The target is a DinB-like domain-containing protein from an unclassified Paenibacillus: MNDISTVLDEFESASKWARSLDVAGHAWNRPIAEGKATIAGIVSHLLNWDRYLIIYTIPSVLKGEDILFPEFNAFNLSAYEYAESGVKQERLLAEFADTRMELCALLRSIGEADLLRAVSVNGASHCPHTGSPYSLLYVMGEFVDHDRHHQKQIELAASARSVSS

The starting design is a 68-residue minibinder: MLEKYGFSKADKIIVKQSYQLLKMPLKRGVPFETVMSLLKRISKSPGDYADKILAAVRELGEEFLKEN

The two are predicted to dock like this:
Amino acid sequence: MNDISTVLDEFESASKWARSLDVAGHAWNRPIAEGKATIAGIVSHLLNWDRYLIIYTIPSVLKGEDILFPEFNAFNLSAYEYAESGVKQERLLAEFADTRMELCALLRSIGEADLLRAVSVNGASHCPHTGSPYSLLYVMGEFVDHDRHHQKQIELAASARSVSS
Amino acid sequence: MLEKYGFSKADKIIVKQSYQLLKMPLKRGVPFETVMSLLKRISKSPGDYADKILAAVRELGEEFLKEN
Repeated sequence: MNDISTVLDEFESASKWARSLDVAGHAWNRPIAEGKATIAGIVSHLLNWDRYLIIYTIPSVLKGEDILFPEFNAFNLSAYEYAESGVKQERLLAEFADTRMELCALLRSIGEADLLRAVSVNGASHCPHTGSPYSLLYVMGEFVDHDRHHQKQIELAASARSVSS
Repeated sequence: MLEKYGFSKADKIIVKQSYQLLKMPLKRGVPFETVMSLLKRISKSPGDYADKILAAVRELGEEFLKEN
């Protein structure tokens, strides 16, 4: 298991990444592949999950409760709607970066016992892929991996036109 | 109800998302003012405009509590 500071530092690093991101307008609103989200949609859903963690997940864990995540595709629909609302890239990136910093501040205020306490996630006590018992810290590690996956998608999509020109 | 605030499309969506988010902890007994305090921490809209978004979400949350 990665230690607490390593996981939280990695999770926080997405804030600086987002602040450095500058995507050409034609790429920002283009699907990254046929039938997939736009770069804007990807950033928006990262923001919306961070808001979910702040408003619902952390308070539930601090009350001694388990983690419940909604069905992912349905939850993401409102985030894609926000991305398509006319919100500017600069605003959306700032909202994500600032929200990630608030989430990390909250996570760092949580005592080690609460971060490491065994929880279920949607009724499962262990990750089916690794066999590890779930904790809030373990789930945050999964969000780090999720961030890295999307960061690679965005960076590839944002740079594709510069290679062809 | 939301028409009196003069929101852009983007801001209406933020209000809707925030309302959906607040319902979850309220059903589980988190105090209303604790949830509103968390929403305030993550509302980054400028000055009086952020206050309007939070006021709209508070109205929706108060209606939710009356119905439950």

The site is largely helical. The target's Tyr52, Ile54, Ile55 and Tyr56 form a hydrophobic patch beside Arg51, while Tyr82 and Val87 offer another near Arg91. Glu95, Asp98 and Glu102 make an acidic stretch. The binder's first helix spans both patches, and its second reaches from the isoleucines to the acidic stretch. All structures and outcomes described here are predicted by computation, and none has been checked by experiment.

## Variant 1: L21F

The mutation L21F, in the binder's first helix, comes out far behind the starting design in the prediction. Leu21 rests against the target's Arg51, Tyr52 and Ile55. Phenylalanine keeps these partners and also reaches Phe75, so the added contact brings no net benefit. The larger, rigid ring may fit the space poorly.

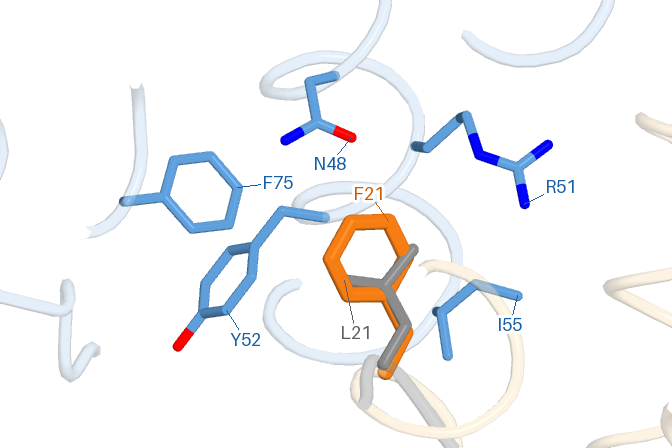
L21F, with the old side chain in gray, the new one in orange, and target residues including Arg51, Tyr52, Ile55 and Phe75 in blue. Dashes in these pictures mark polar contacts in a single prediction; only those that persist from model to model count as bonds in the text.

## Variant 2: S18P

With S18P, the prediction falls far behind the starting design. Binder Ser18 hydrogen-bonds to target Arg51, whereas the proline variant cannot be placed reliably on the target. Proline lacks both the hydroxyl and a backbone NH, so it probably sacrifices that bond and disturbs the first helix.

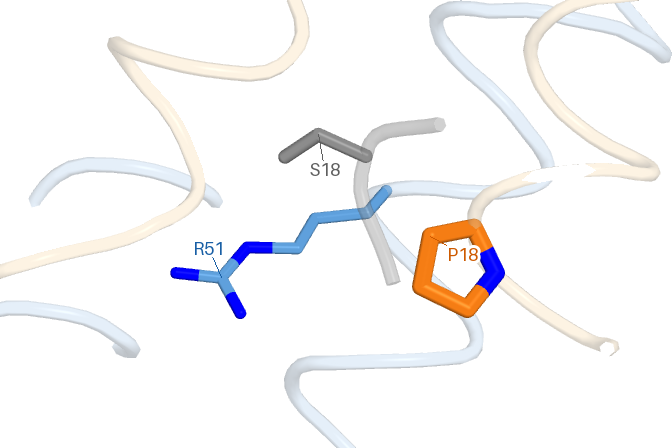
S18P beside the target's Arg51.

## Variant 3: L21Y

L21Y also leaves the binder far behind the starting design. Tyrosine hydrogen-bonds to the target's Asn48 and touches Arg51, Ile55 and Phe75, but gives up leucine's contact with Tyr52. Since phenylalanine retains that contact and also fares badly, aromatic bulk is the likelier shared cause.

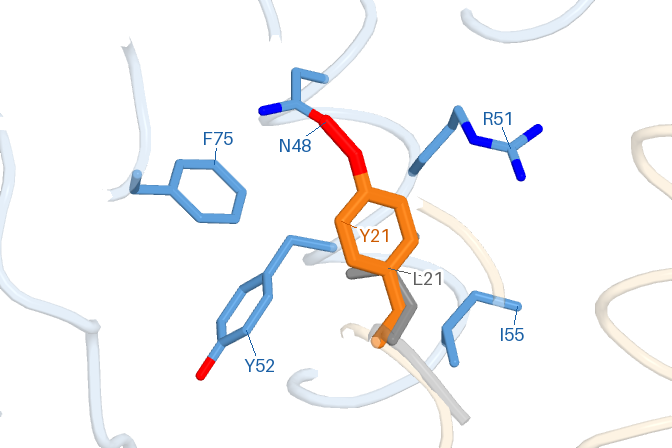
L21Y among target residues Asn48, Arg51, Tyr52, Ile55 and Phe75.

## Variant 4: P46L

P46L, in the second helix, comes out ahead in the prediction and becomes the current lead. Pro46 has no stable partner, but leucine lies against target Glu95, presumably along its nonpolar stem. Binder Ser45 also takes over from Lys44 in touching target Asp98. The gain could reflect the new packing, a more regular helix without proline, or both.

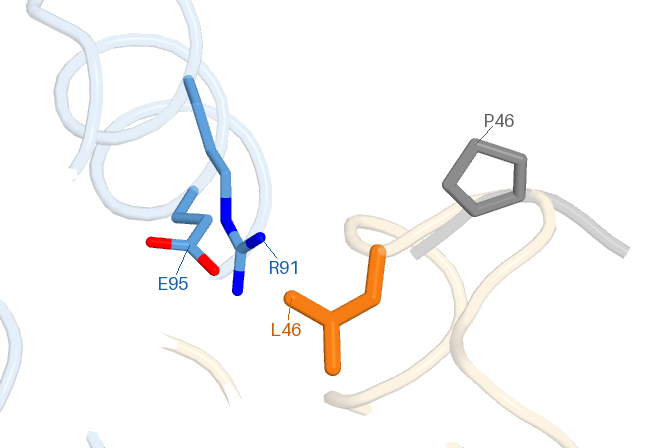
P46L near target Arg91 and Glu95, with the old binder superposed on the new pose.

## Variant 5: D11E, I13S and Q17T

Combining D11E, I13S and Q17T in the first helix puts this variant far behind the current lead. Glu11 keeps aspartate's charge but loses its salt bridge to target Arg91. Ser13 still meets target Tyr82 but no longer Glu81, and the shorter Thr17 only grazes target Ser78, whose backbone glutamine had hydrogen-bonded. Any of these losses could contribute.

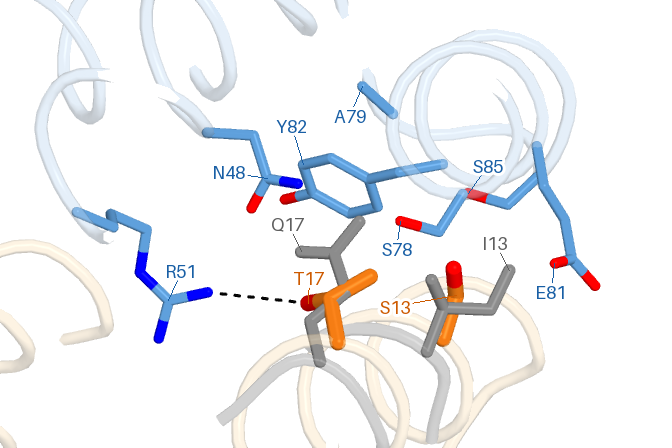
I13S and Q17T, with target residues including Ser78, Glu81 and Tyr82.

## Variant 6: Q17R

The single mutation Q17R comes out behind in the prediction. Arginine trades the hydrogen bond to the target's Ser78 backbone for one to Asn48, while leaning on Asn48, Ser78 and Tyr82. It also brings positive charge close to target Arg51, a repulsion that may outweigh the extra packing.

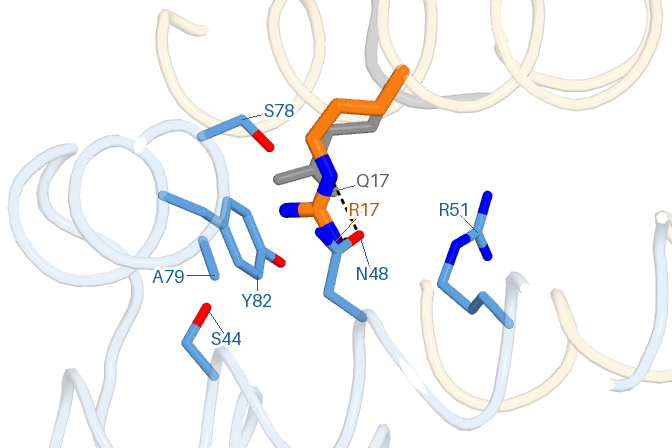
Q17R amid target residues including Asn48, Arg51, Ser78 and Tyr82.

## Variant 7: I14L, Q20E and Y49Q

Together, I14L, Q20E and Y49Q move the design ahead, and all three pass into the current lead. Leu14 sits against target Tyr82, as isoleucine does. Positions 20 and 49, in the first and third helices, make no lasting target contact before or after. Binder Lys44 regains the salt bridge to target Glu102 seen in the starting design, but no single mutation can be credited.

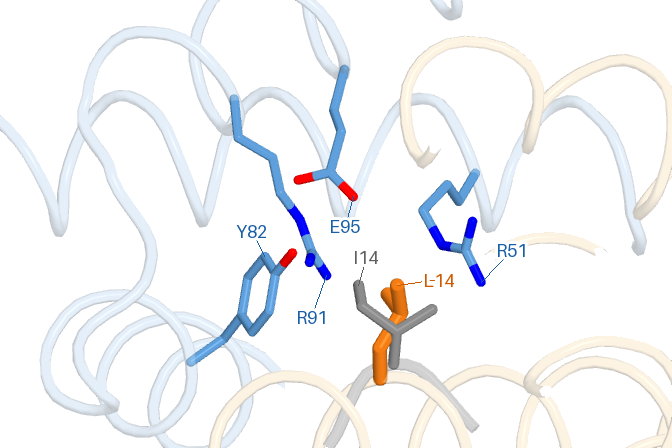
I14L with the target's Arg51, Tyr82, Arg91 and Glu95.

## Variant 8: L26D

The prediction places L26D far behind the current lead. Neither side chain at this first-helix position steadily engages the target, yet binder Gln17, Pro25 and Arg28 lose interactions with target Ser78, Ile55 and Glu65, respectively, while other contacts form. Leu26 may support the binder's own fold, which a charged aspartate could unsettle.

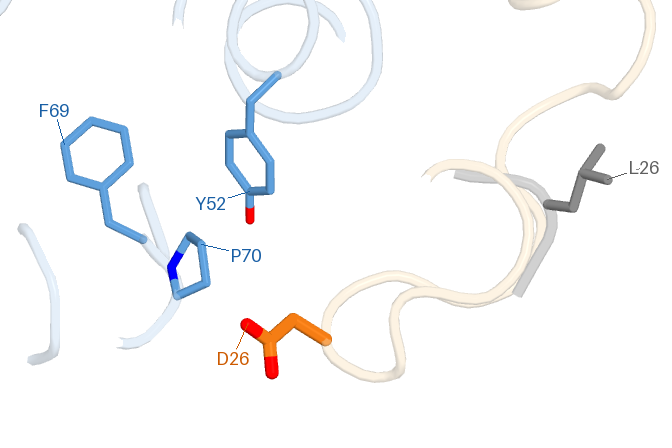
L26D with target Tyr52, Phe69 and Pro70, the old binder overlaid on the new pose.

## Variant 9: D11K

Reversing a charge with D11K sends the variant behind the current lead. Aspartate's salt bridge to target Arg91 gives way to a close approach between positive groups, which probably accounts for the setback. Farther off, the bridge from binder Arg41 to target Glu102 also disappears.

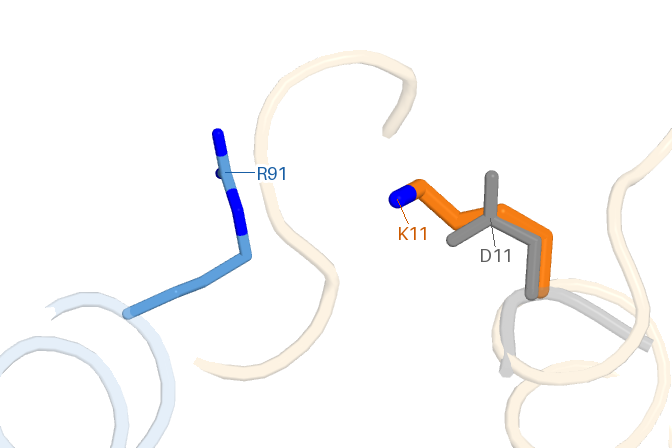
D11K next to the target's Arg91.

## Variant 10: P25A

P25A comes out ahead in the prediction and is carried into the current lead. Proline presses against the target's Ile55 and Tyr56, which alanine only brushes. Nearby, however, binder Arg28 gains hydrogen bonds to target Ser60 and the Asp66 backbone, along with packing against Glu65. Alanine favors helices, so it may let the first helix settle into a better shape.

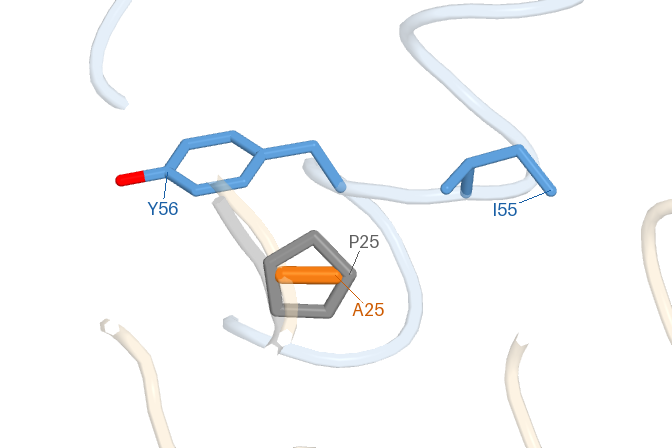
P25A opposite target Ile55 and Tyr56.

## Variant 11: R28I

R28I finishes about level with the current lead and is not kept. Arg28 hydrogen-bonds to the target's Tyr56, Ser60 and Asp66 backbone and forms a salt bridge with Glu65. Isoleucine retains only the packing against Tyr56 and Ser60. The polar network may be worth little overall, since its groups must shed water to pair.

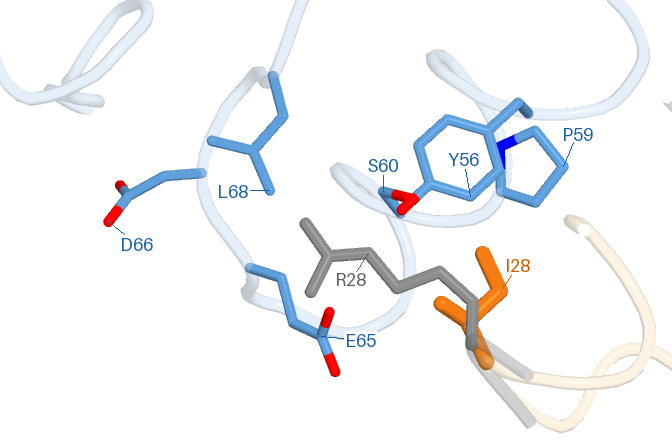
R28I with target residues including Tyr56, Ser60, Glu65 and Asp66.

## Variant 12: R28L

With R28L, the prediction is essentially unchanged, and arginine stays. Leucine covers the target's Tyr56, Pro59 and Ser60 without any of arginine's polar bonds. All three side chains tried here touch Tyr56 and Ser60, suggesting that this packing is sufficient.

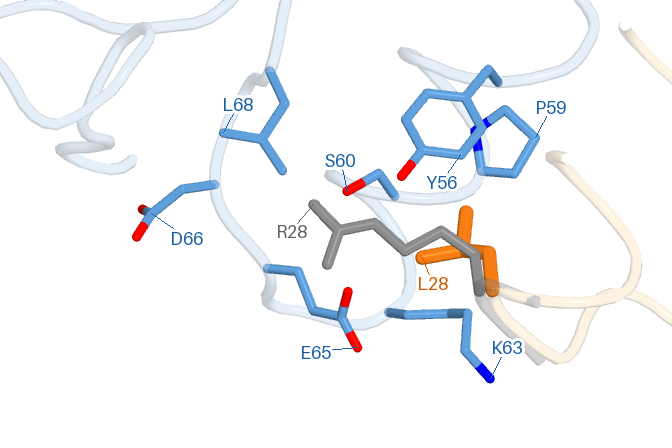
R28L near target residues including Tyr56, Pro59 and Ser60.

## Variant 13: V35I

V35I, in the second helix, comes out neither ahead nor behind, so the current lead stands. Both valine and isoleucine make only glancing contact with target Ile55, and the extra carbon appears to add nothing useful.

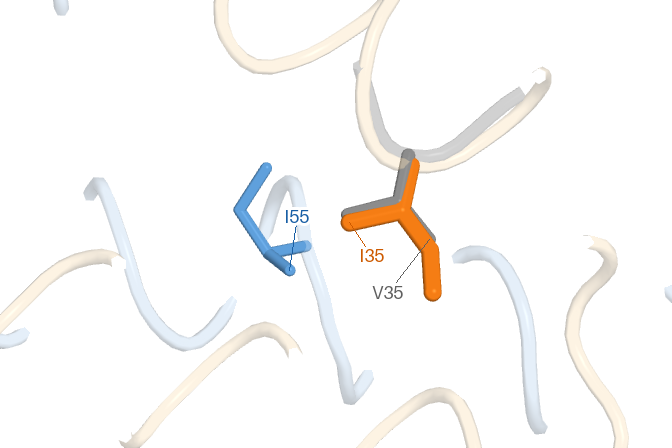
V35I alongside the target's Ile55.

## Variant 14: D11Y, Q17A and L21W

The combination of D11Y, Q17A and L21W lands far behind in the prediction. No dependable binding arrangement emerges, so the new contacts are unknown. The mutations remove the charge that pairs with target Arg91 and the amide that bonds to Ser78, and put a still larger ring at binder position 21. Each is a plausible liability, but their effects cannot be separated.

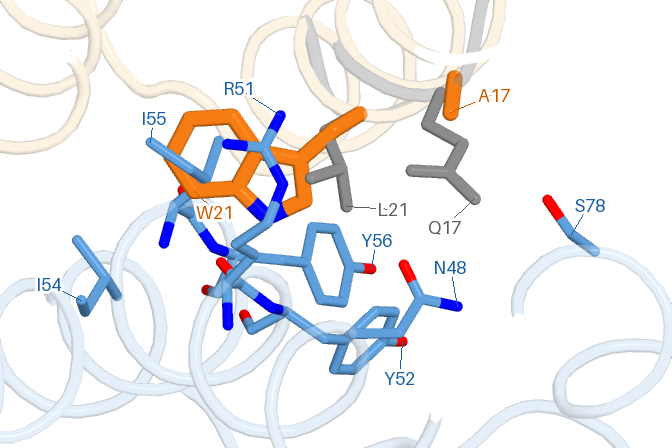
L21W and Q17A, superposed on the earlier design's pose, with target residues including Arg51, Tyr52, Ile55 and Ser78.

## Variant 15: A10P

A10P roughly ties with the current lead and is not adopted. Proline preserves alanine's contacts with the target's Tyr82 and Val87 and adds Ser85. Position 10 lies near the start of the first helix, where proline's missing NH usually costs little, which may explain the tolerance.

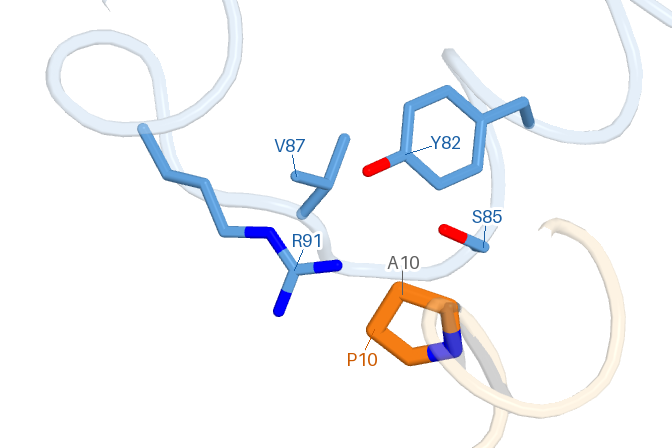
A10P with target Tyr82, Ser85, Val87 and Arg91.

## Variant 16: S45M

The prediction for S45M is about even with the current lead, which keeps serine. Both side chains meet the target's Ala94, Glu95 and Asp98, and in the variant binder Leu46 also reaches target Arg91. This largely acidic surface may offer little to a longer nonpolar chain.

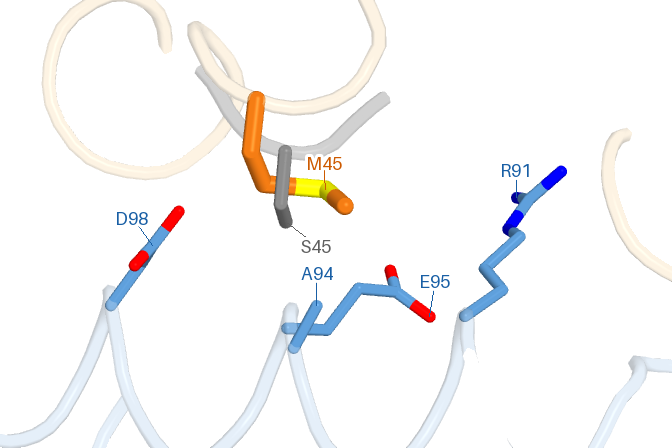
S45M near the target's Arg91, Ala94, Glu95 and Asp98.

## The final design and what the target favors

The best design is variant 10, which carries I14L, Q20E, P25A, P46L and Y49Q: MLEKYGFSKADKILVKQSYELLKMALKRGVPFETVMSLLKRISKSLGDQADKILAAVRELGEEFLKEN

It comes out far ahead of the starting design in the prediction, and its interface is modelled with confidence.

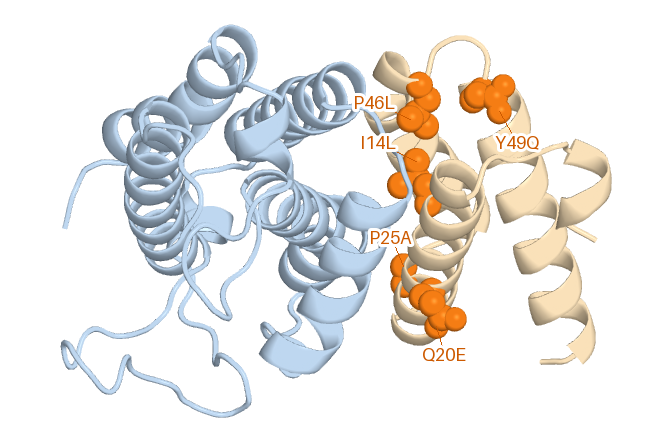
The final complex, with the target in pale blue, the binder in pale orange and side chains changed from the start as orange spheres.

The predictions favor a first helix that combines compact packing with well-placed polar groups. Binder position 21 prefers leucine to an aromatic ring against the target's Arg51, Tyr52 and Ile55, while Ala10, Ile13 and Leu14 cover target Tyr82. Binder Asp11 pairs with target Arg91, and the neutral Gln17 and Ser18 hydrogen-bond to target Ser78 and Arg51, respectively. Alanine is preferred to proline at position 25, whereas position 28 accepts arginine, isoleucine or leucine.

On the second helix, the favored design sets the aliphatic Leu38, Leu39 and Ile42 against the target's isoleucines and the basic Arg41 and Lys44 against Glu102, although no variant tests these positions. Leucine does better than proline at position 46, beside target Glu95.

The predictions argue against positive charge at binder positions 11 and 17, proline at 18, aromatic bulk at 21 and aspartate in place of Leu26.